# Designing a minibinder for an Elysia SCP domain-containing protein

The target is an SCP domain-containing protein from Elysia.

Target sequence: MEDVRQQTLKTHNILRAKHGVAPLKLSDDLNVYAQSWSDTLLKNEVIKHSECMLNGSRIGENIAYRVSHQPQDLTGQEAVMHWYEEMKDHDFESEDFDPKTAHFAQVVWKGTQELGVGKSKSLDNRKSFIVCNYRPPGNLLGQIINNVSRAQ

Starting minibinder: QLPPGVSVTKDDDIFIRLPSDSGYVVRLVPAAKNKAEARRKARALGENPQVIYASENFLIFQDRDGDLILVRLKR

A model of the two together, with the target as the first chain:
């Protein structure tokens, strides 16, 4: 678990640096939250967002899932890179929420300071979930242009 | 065309990054031995499911509500 949390954090912070955005830090309560949700997704065999509320406040959430026809692991780096690749479709001049690029927006969201990471996988290694939770949350309407900058 | 956040990897695996405020849920169904069983499983879970992706390894259905049903095919 520590390896996936550090790899996921490192990948975020490499990408955030490319956008001139301060690094995230891991947070214990977000790690617990993300892990619990990843376990719930695996147990219930459904992909959906959590309530995205912790200690009375909204948090952000990115979920990645991989189902493999041969046993294969989902890495934190792979999850973050898939989210970040949405950047190619992002309109940096729009305040509109775009579900096609919202994961990228959260990865590089300027106002976000903390990250939590959870991971679960099936016993046969064919299903893997990675859940990231973010505080403060990204993708707030009216704040997208100010928080999502082009790569430098 | 696959909905936003659903893609196929180079290894013919399914990768899903669930959009933040998405209007749909993805159901992960036990693997089916063939396409006919996959269709039966999808009909049990969703209203009028239609195949939107098919390969040797997976079927993805979308029901009338826009929810996805993902079925792996056993080999």
């Amino acid at each position: 678990m520590e390896d996936v949390r550090q790899q996921t954090l490192k990948t975020h912070n490499i990408l955030r640096a490319k956008h001139g955005v301060a690094p995230l830090k891991l947070s214990d309560d977000l790690n617990v939250y993300a892990q619990s949700w990843s376990d719930t997704l695996l147990k219930n065999e459904v992909i959906k967002h959590s309530e995205c509320m912790l200690n009375g406040s909204r948090i952000g959430e990115n979920i990645a899932y991989r189902v493999s026809h041969q046993p294969q692991d989902l890495t934190g780096q792979e999850a973050v890179m898939h989210w970040y690749e949405e950047m190619k479709d992002h309109d940096f001049e729009s305040e509109d929420f775009d579900p096609k690029t919202a994961h990228f927006a959260q990865v590089v969201w300027k106002g976000t300071q903390e990250l939590g990471v959870g991971k679960s996988k099936s016993l046969d290694n064919r299903k893997s979930f990675i859940v990231c939770n973010y505080r403060p949350p990204g993708n707030l309407l009216g704040q997208i242009i100010n928080n999502v900058s082009r790569a430098q | 065309q696959l909905p936003p956040g659903v893609s196929v990897t180079k290894d013919d695996d399914i990768f899903i990054r669930l959009p933040s405020d998405s209007g749909y849920v993805v159901r992960l169904v036990p693997a089916a031995k063939n396409k006919a069983e996959a269709r039966r499983k999808a009909r049990a879970l969703g209203e009028n499911p239609q195949v939107i992706y098919a390969s040797e390894n997976f079927l993805i259905f979308q029901d009338r509500d826009g929810d996805l049903i993902l079925v792996r095919l056993k080999r």

All structures and binding effects here are computed estimates that only experiments could confirm.

## The binder's strands and their adjoining loops

What happens when the binder takes L18I in a loop and L70M in a strand? The prediction hardly moves, so the starting design stays. I18 keeps its backbone hydrogen bonds to the target's H49 and H103 but loses the one to I63, along with side-chain contact with K48 and H49. M70 reaches the target's Y65 as well as V67, so losses and gains may cancel.

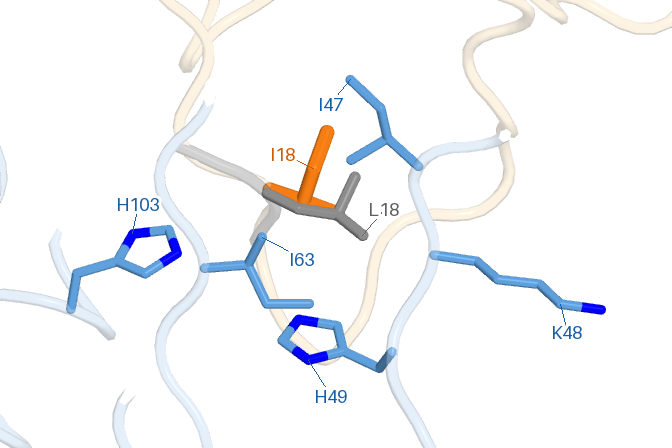
L18I beside the target's I47, K48, H49 and H103, with the old side chain gray, the new one orange and target residues blue. Each close-up shows one of several predicted models, with close polar atoms joined by dashes; the text follows the consensus of the predictions, so the two can differ.

How do the strand substitutions F15E and L28V fare? The variant comes out level in the prediction and is set aside. E15 trades the ring's contacts with the target's A64, L74 and H82 for a salt bridge to R66 and a hydrogen bond to H82, while binder D13 loses its own bridge to R66. The smaller V28 keeps its backbone bond to the target's E45 but no longer reaches F129.

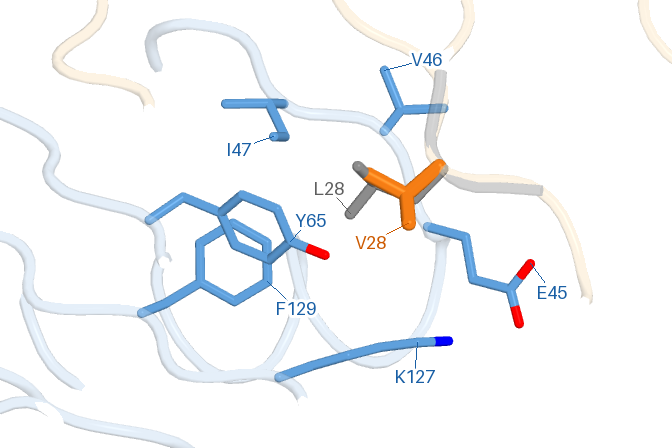
L28V with the target's E45, I47, Y65 and F129.

What about D13T and F58Y, also in strands? Predicted binding is about the same, and neither is kept. T13 gives up a salt bridge to the target's R66 and hydrogen bonds to S68 and H69, bonding to Q72 instead. Tyrosine adds a hydroxyl to the ring at 58 and bonds to the target backbone at V67 and H69, perhaps compensating.

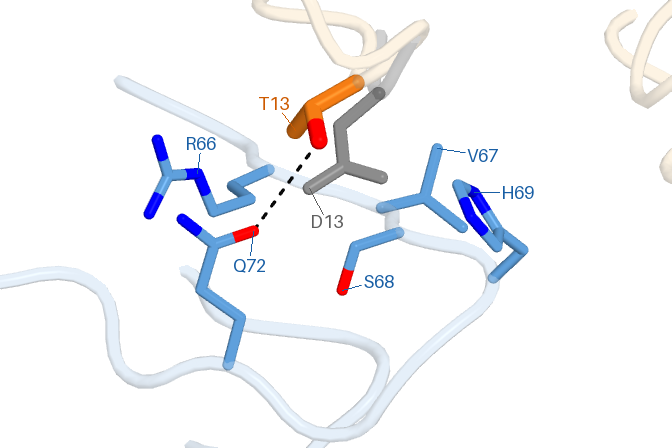
D13T with the target's R66, S68, H69 and Q72.

Does charge suit the strand position changed by L70E? By the model, this variant is less likely to bind, and it is dropped. L70 rests against the target's V67, whereas the glutamate variant has no reliable placement. Since methionine was tolerated, this spot probably wants a nonpolar side chain.

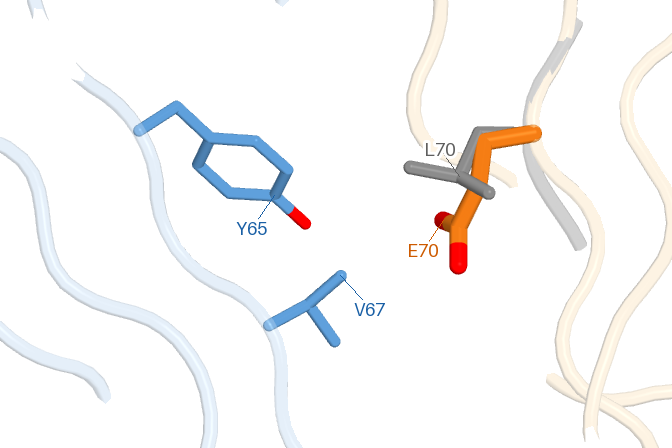
L70E near the target's Y65 and V67.

What follows from V26S in a strand and N57E in a loop? The pair comes out behind in the prediction and is discarded. V26 pairs backbones with the target's I47 and leans on its side chain, while N57 touches H69. Serine offers less nonpolar surface and favors strands less, but without a trustworthy modelled complex neither substitution can be singled out.

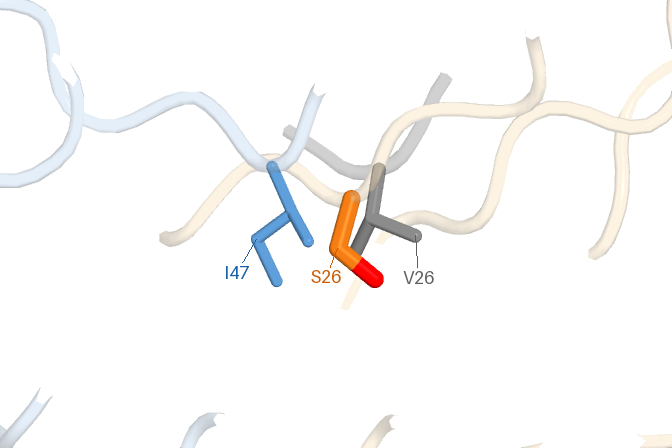
V26S beside the target's I47.

Does T9S, in the binder's first strand, matter? The predicted effect is negligible, and the starting design remains. T9 only grazes the target's R66, and S9 makes no lasting contact, so the lost methyl group seems to contribute little.

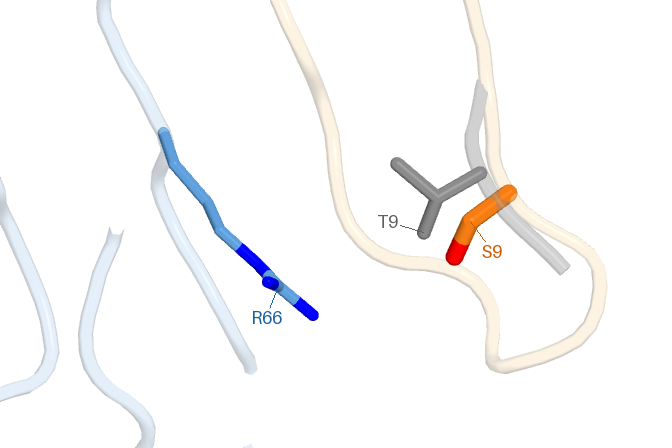
T9S near the target's R66.

## Around the target's F97, K100 and H69

How does the binder respond to P4N and N57Y, both in loops? They are predicted to stabilize the complex, and this becomes the best design so far. N4 preserves proline's contact with the target's K100 and adds a hydrogen bond to the backbone of P99. Y57 offers the target's H69 a broader, aromatic surface than asparagine did. Either could account for the gain.

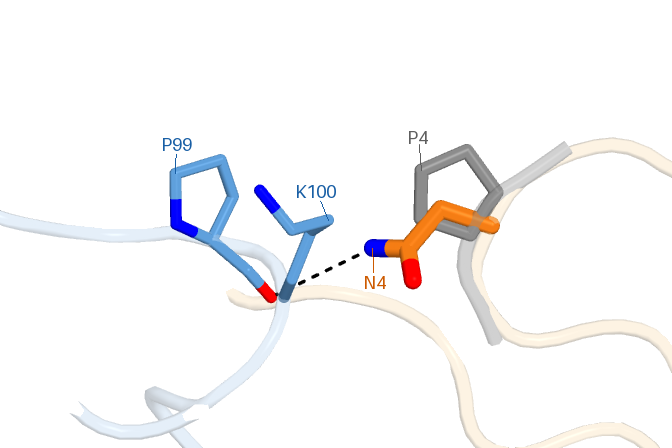
P4N with the target's P99 and K100.

What does S20P do to the loop following the binder's second strand? It makes binding more likely, by the model, and is carried forward. Serine merely brushes the surrounding target residues, whereas proline settles against F97 and A102. Its nonpolar ring plausibly fills this spot better while stiffening the loop.

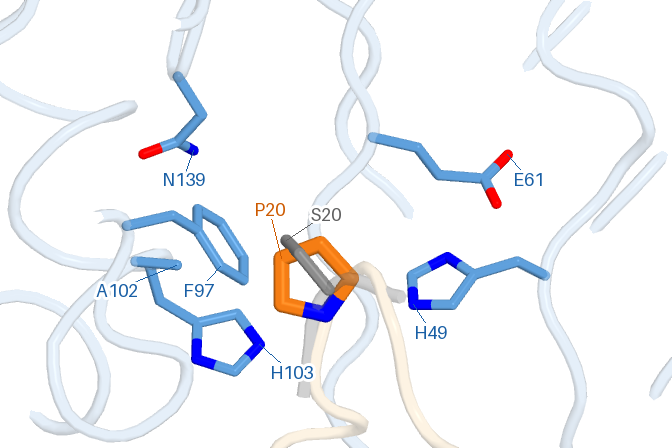
S20P among the target's H49, F97, A102 and H103.

And if D13T is paired with the loop substitution D21G? This variant falls behind the best design so far in the prediction and is dropped. T13 again loses the salt bridge to the target's R66 and the bonds to S68 and H69, now without Y58 alongside. G21 abandons contact with the target's F97 and may loosen the loop, so both are plausible causes.

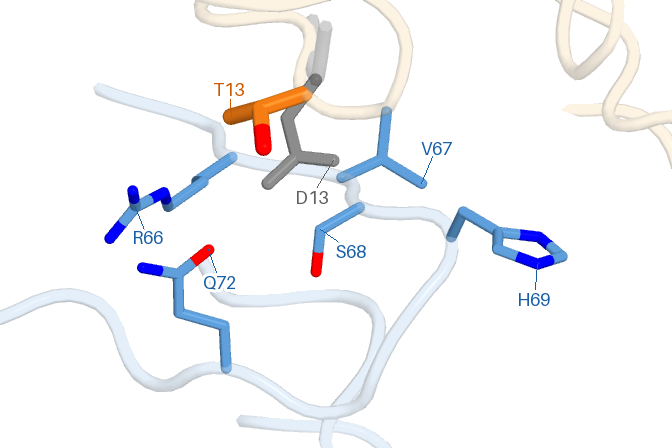
D13T beside the target's R66, V67, S68 and H69.

## Along the target's central strand and the H82 helix

How are F58R and R72H received in the binder's last two strands? They are predicted to destabilize the complex greatly, and neither is kept. F58 lies against the target's V67, S68 and H69, which R58 scarcely reaches. H72 eases a like-charge encounter with the target's R126 but makes no stable contact. Losing the aromatic ring is a likely cost, though the pair does not isolate it.

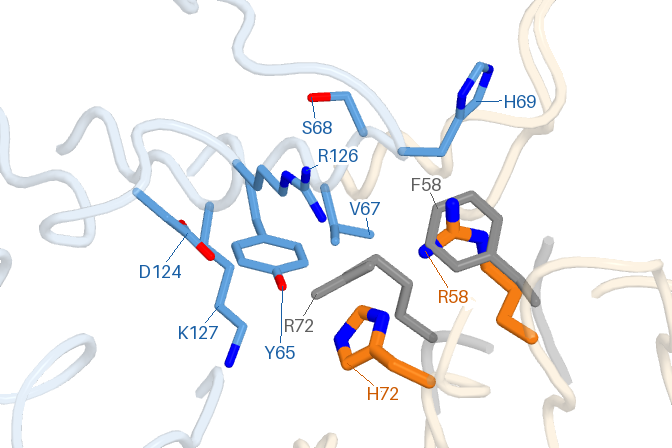
F58R and R72H with the target's V67, S68, H69 and R126.

What comes of combining R17K, in the second strand, with F58Y? The variant comes out ahead in the prediction and becomes the best design so far. K17 retains arginine's salt bridge to the target's E86 and contact with W83, adding a bond to the H82 backbone and contact with H103. Y58 again bonds to the target backbone at V67 and H69. Binder D11 and D13 lose their bridges to R66, suggesting these are dispensable, but the gain cannot be assigned to one substitution.

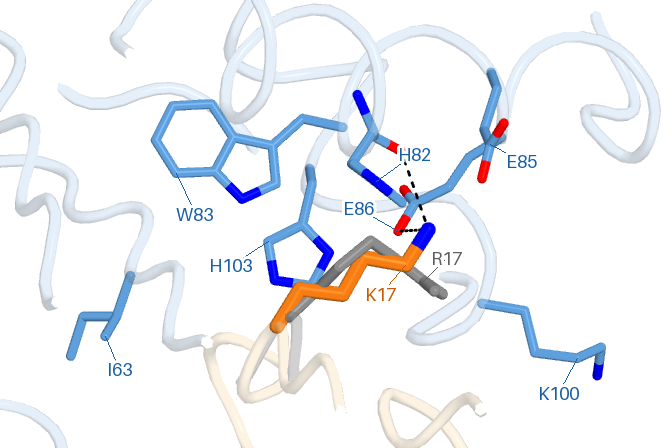
R17K with the target's H82, W83, E86 and H103.

What do I14D and F15T mean for that same strand? The model makes binding far less likely and finds no convincing arrangement, so both are discarded. I14 pairs backbones with the target's V67 and covers its side chain, while F15 touches A64 and H82. Aspartate is charged and a poor strand former, which could disrupt the pairing. The earlier tolerance of F15E points toward position 14, without clearing threonine at 15.

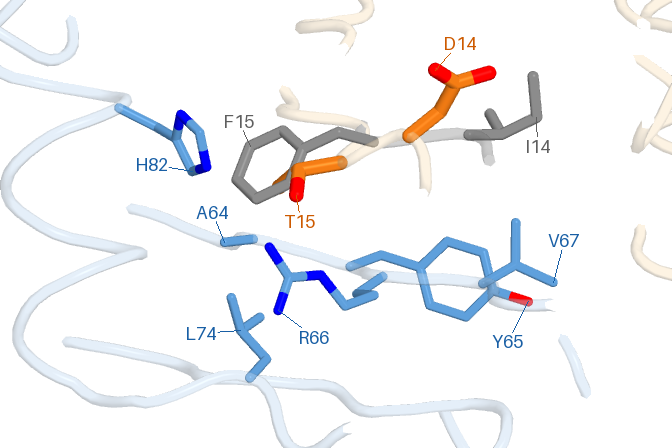
I14D and F15T along the target's A64, V67 and H82.

Does S7T, in the first strand, register at all? It comes out behind in the prediction and is dropped. Neither serine nor threonine holds a contact with the target. Some contacts elsewhere appear and others vanish, but they give no clear explanation.

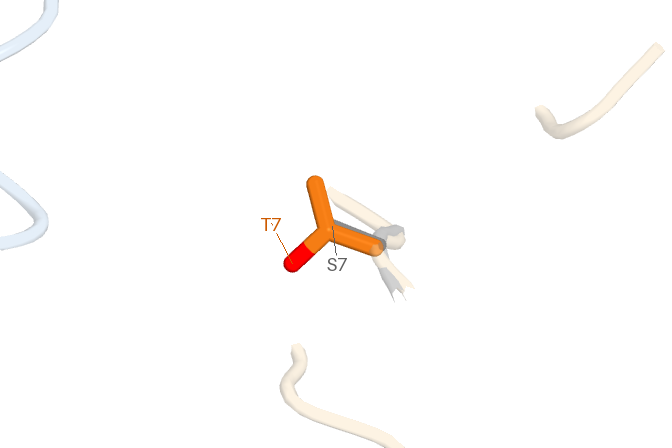
S7T, with no target residue close enough to be drawn.

## Around the target's I47, Y65 and R126

How does the branching change of L28I play out? Predicted binding is essentially unchanged, so leucine stays. Both side chains meet the target's E45, I47, Y65 and F129, and the backbone bond to E45 persists. Together with the valine variant, this suggests that several aliphatic shapes fit.

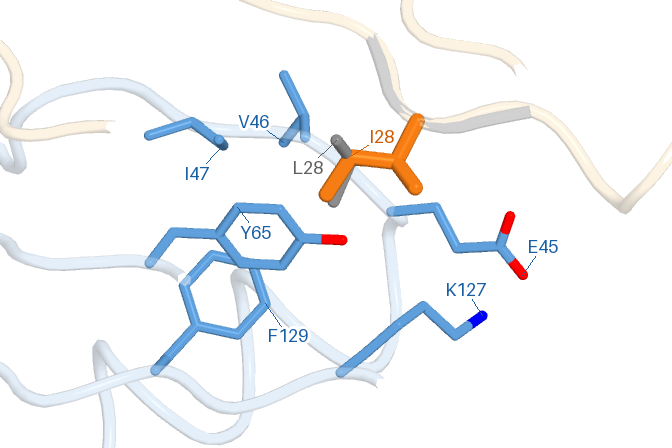
L28I with the target's E45, I47, Y65 and F129.

What about lengthening side chains in the second strand with D13E and I16Y? The variant lands far behind in the prediction, lacks a dependable binding geometry and is discarded. D13 hydrogen-bonds to the target's H69, and I16 nestles against I47 and Y65 while pairing with the Y65 backbone. Tyrosine may be too bulky, or glutamate too long, for these fits.

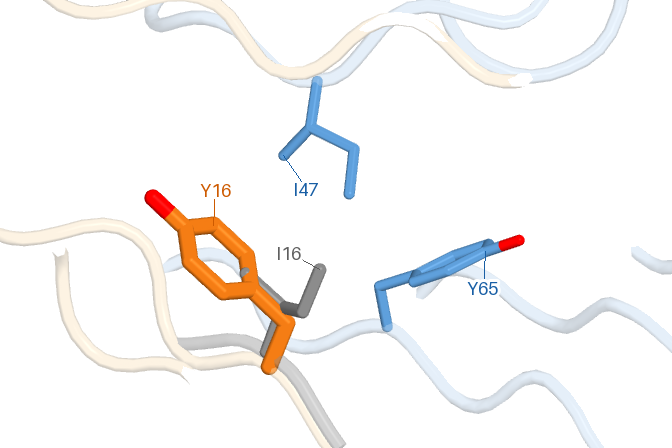
I16Y beside the target's I47 and Y65.

What is the effect of V25E in a loop and R72E in the last strand? Together they are predicted to stabilize the complex, and both are kept. E25 gives up valine's contact with the target's V46 but forms a salt bridge to K48. Where R72 faced the like charge of the target's R126, E72 bridges to R126 and K127 and touches V67. Charge matching probably helps, though the share of each site is unknown.

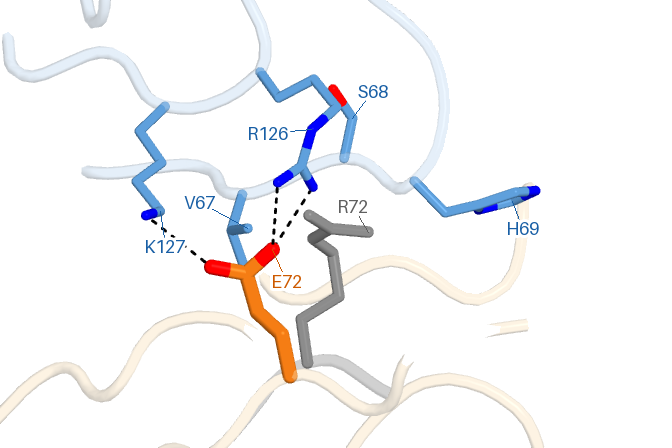
R72E with the target's V67, R126 and K127.

## The whole interface

The best design overall carries P4N, R17K, S20P, V25E, N57Y, F58Y and R72E. It comes out far ahead of the start in the prediction, with a confidently modelled interface.

Final minibinder: QLPNGVSVTKDDDIFIKLPPDSGYEVRLVPAAKNKAEARRKARALGENPQVIYASEYYLIFQDRDGDLILVELKR

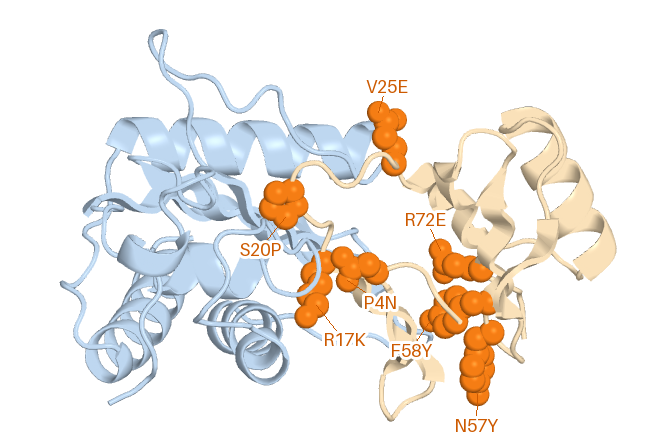
The final complex, with the target pale blue, the binder pale orange and side chains that differ from the start as orange spheres.

What does this target want from a binder? The predictions favor backbone pairing of binder I14 and I16 with the target's V67 and Y65, and of binder V26 and L28 with its I47 and E45. Aliphatic side chains suit these positions and position 70, with some latitude at 28 and 70. Binder L18 adds backbone bonds to the target's H49, I63 and H103.

Around that core, the predictions favor proline at binder position 20 against the target's F97 and A102, and aspartate at 13 and tyrosines at 57 and 58 near its H69. Favored variants also place asparagine at 4 by the target's P99, lysine at 17 opposite E86, and glutamates at 25 and 72 opposite K48, R126 and K127, although each arrived with another substitution.

The model argues against negative charge at binder position 70 and threonine at 7. On the less certain evidence of paired changes, it also discourages polar residues at 14 and 26, extra bulk at 16, glycine at 21 and loss of the aromatic ring at 58.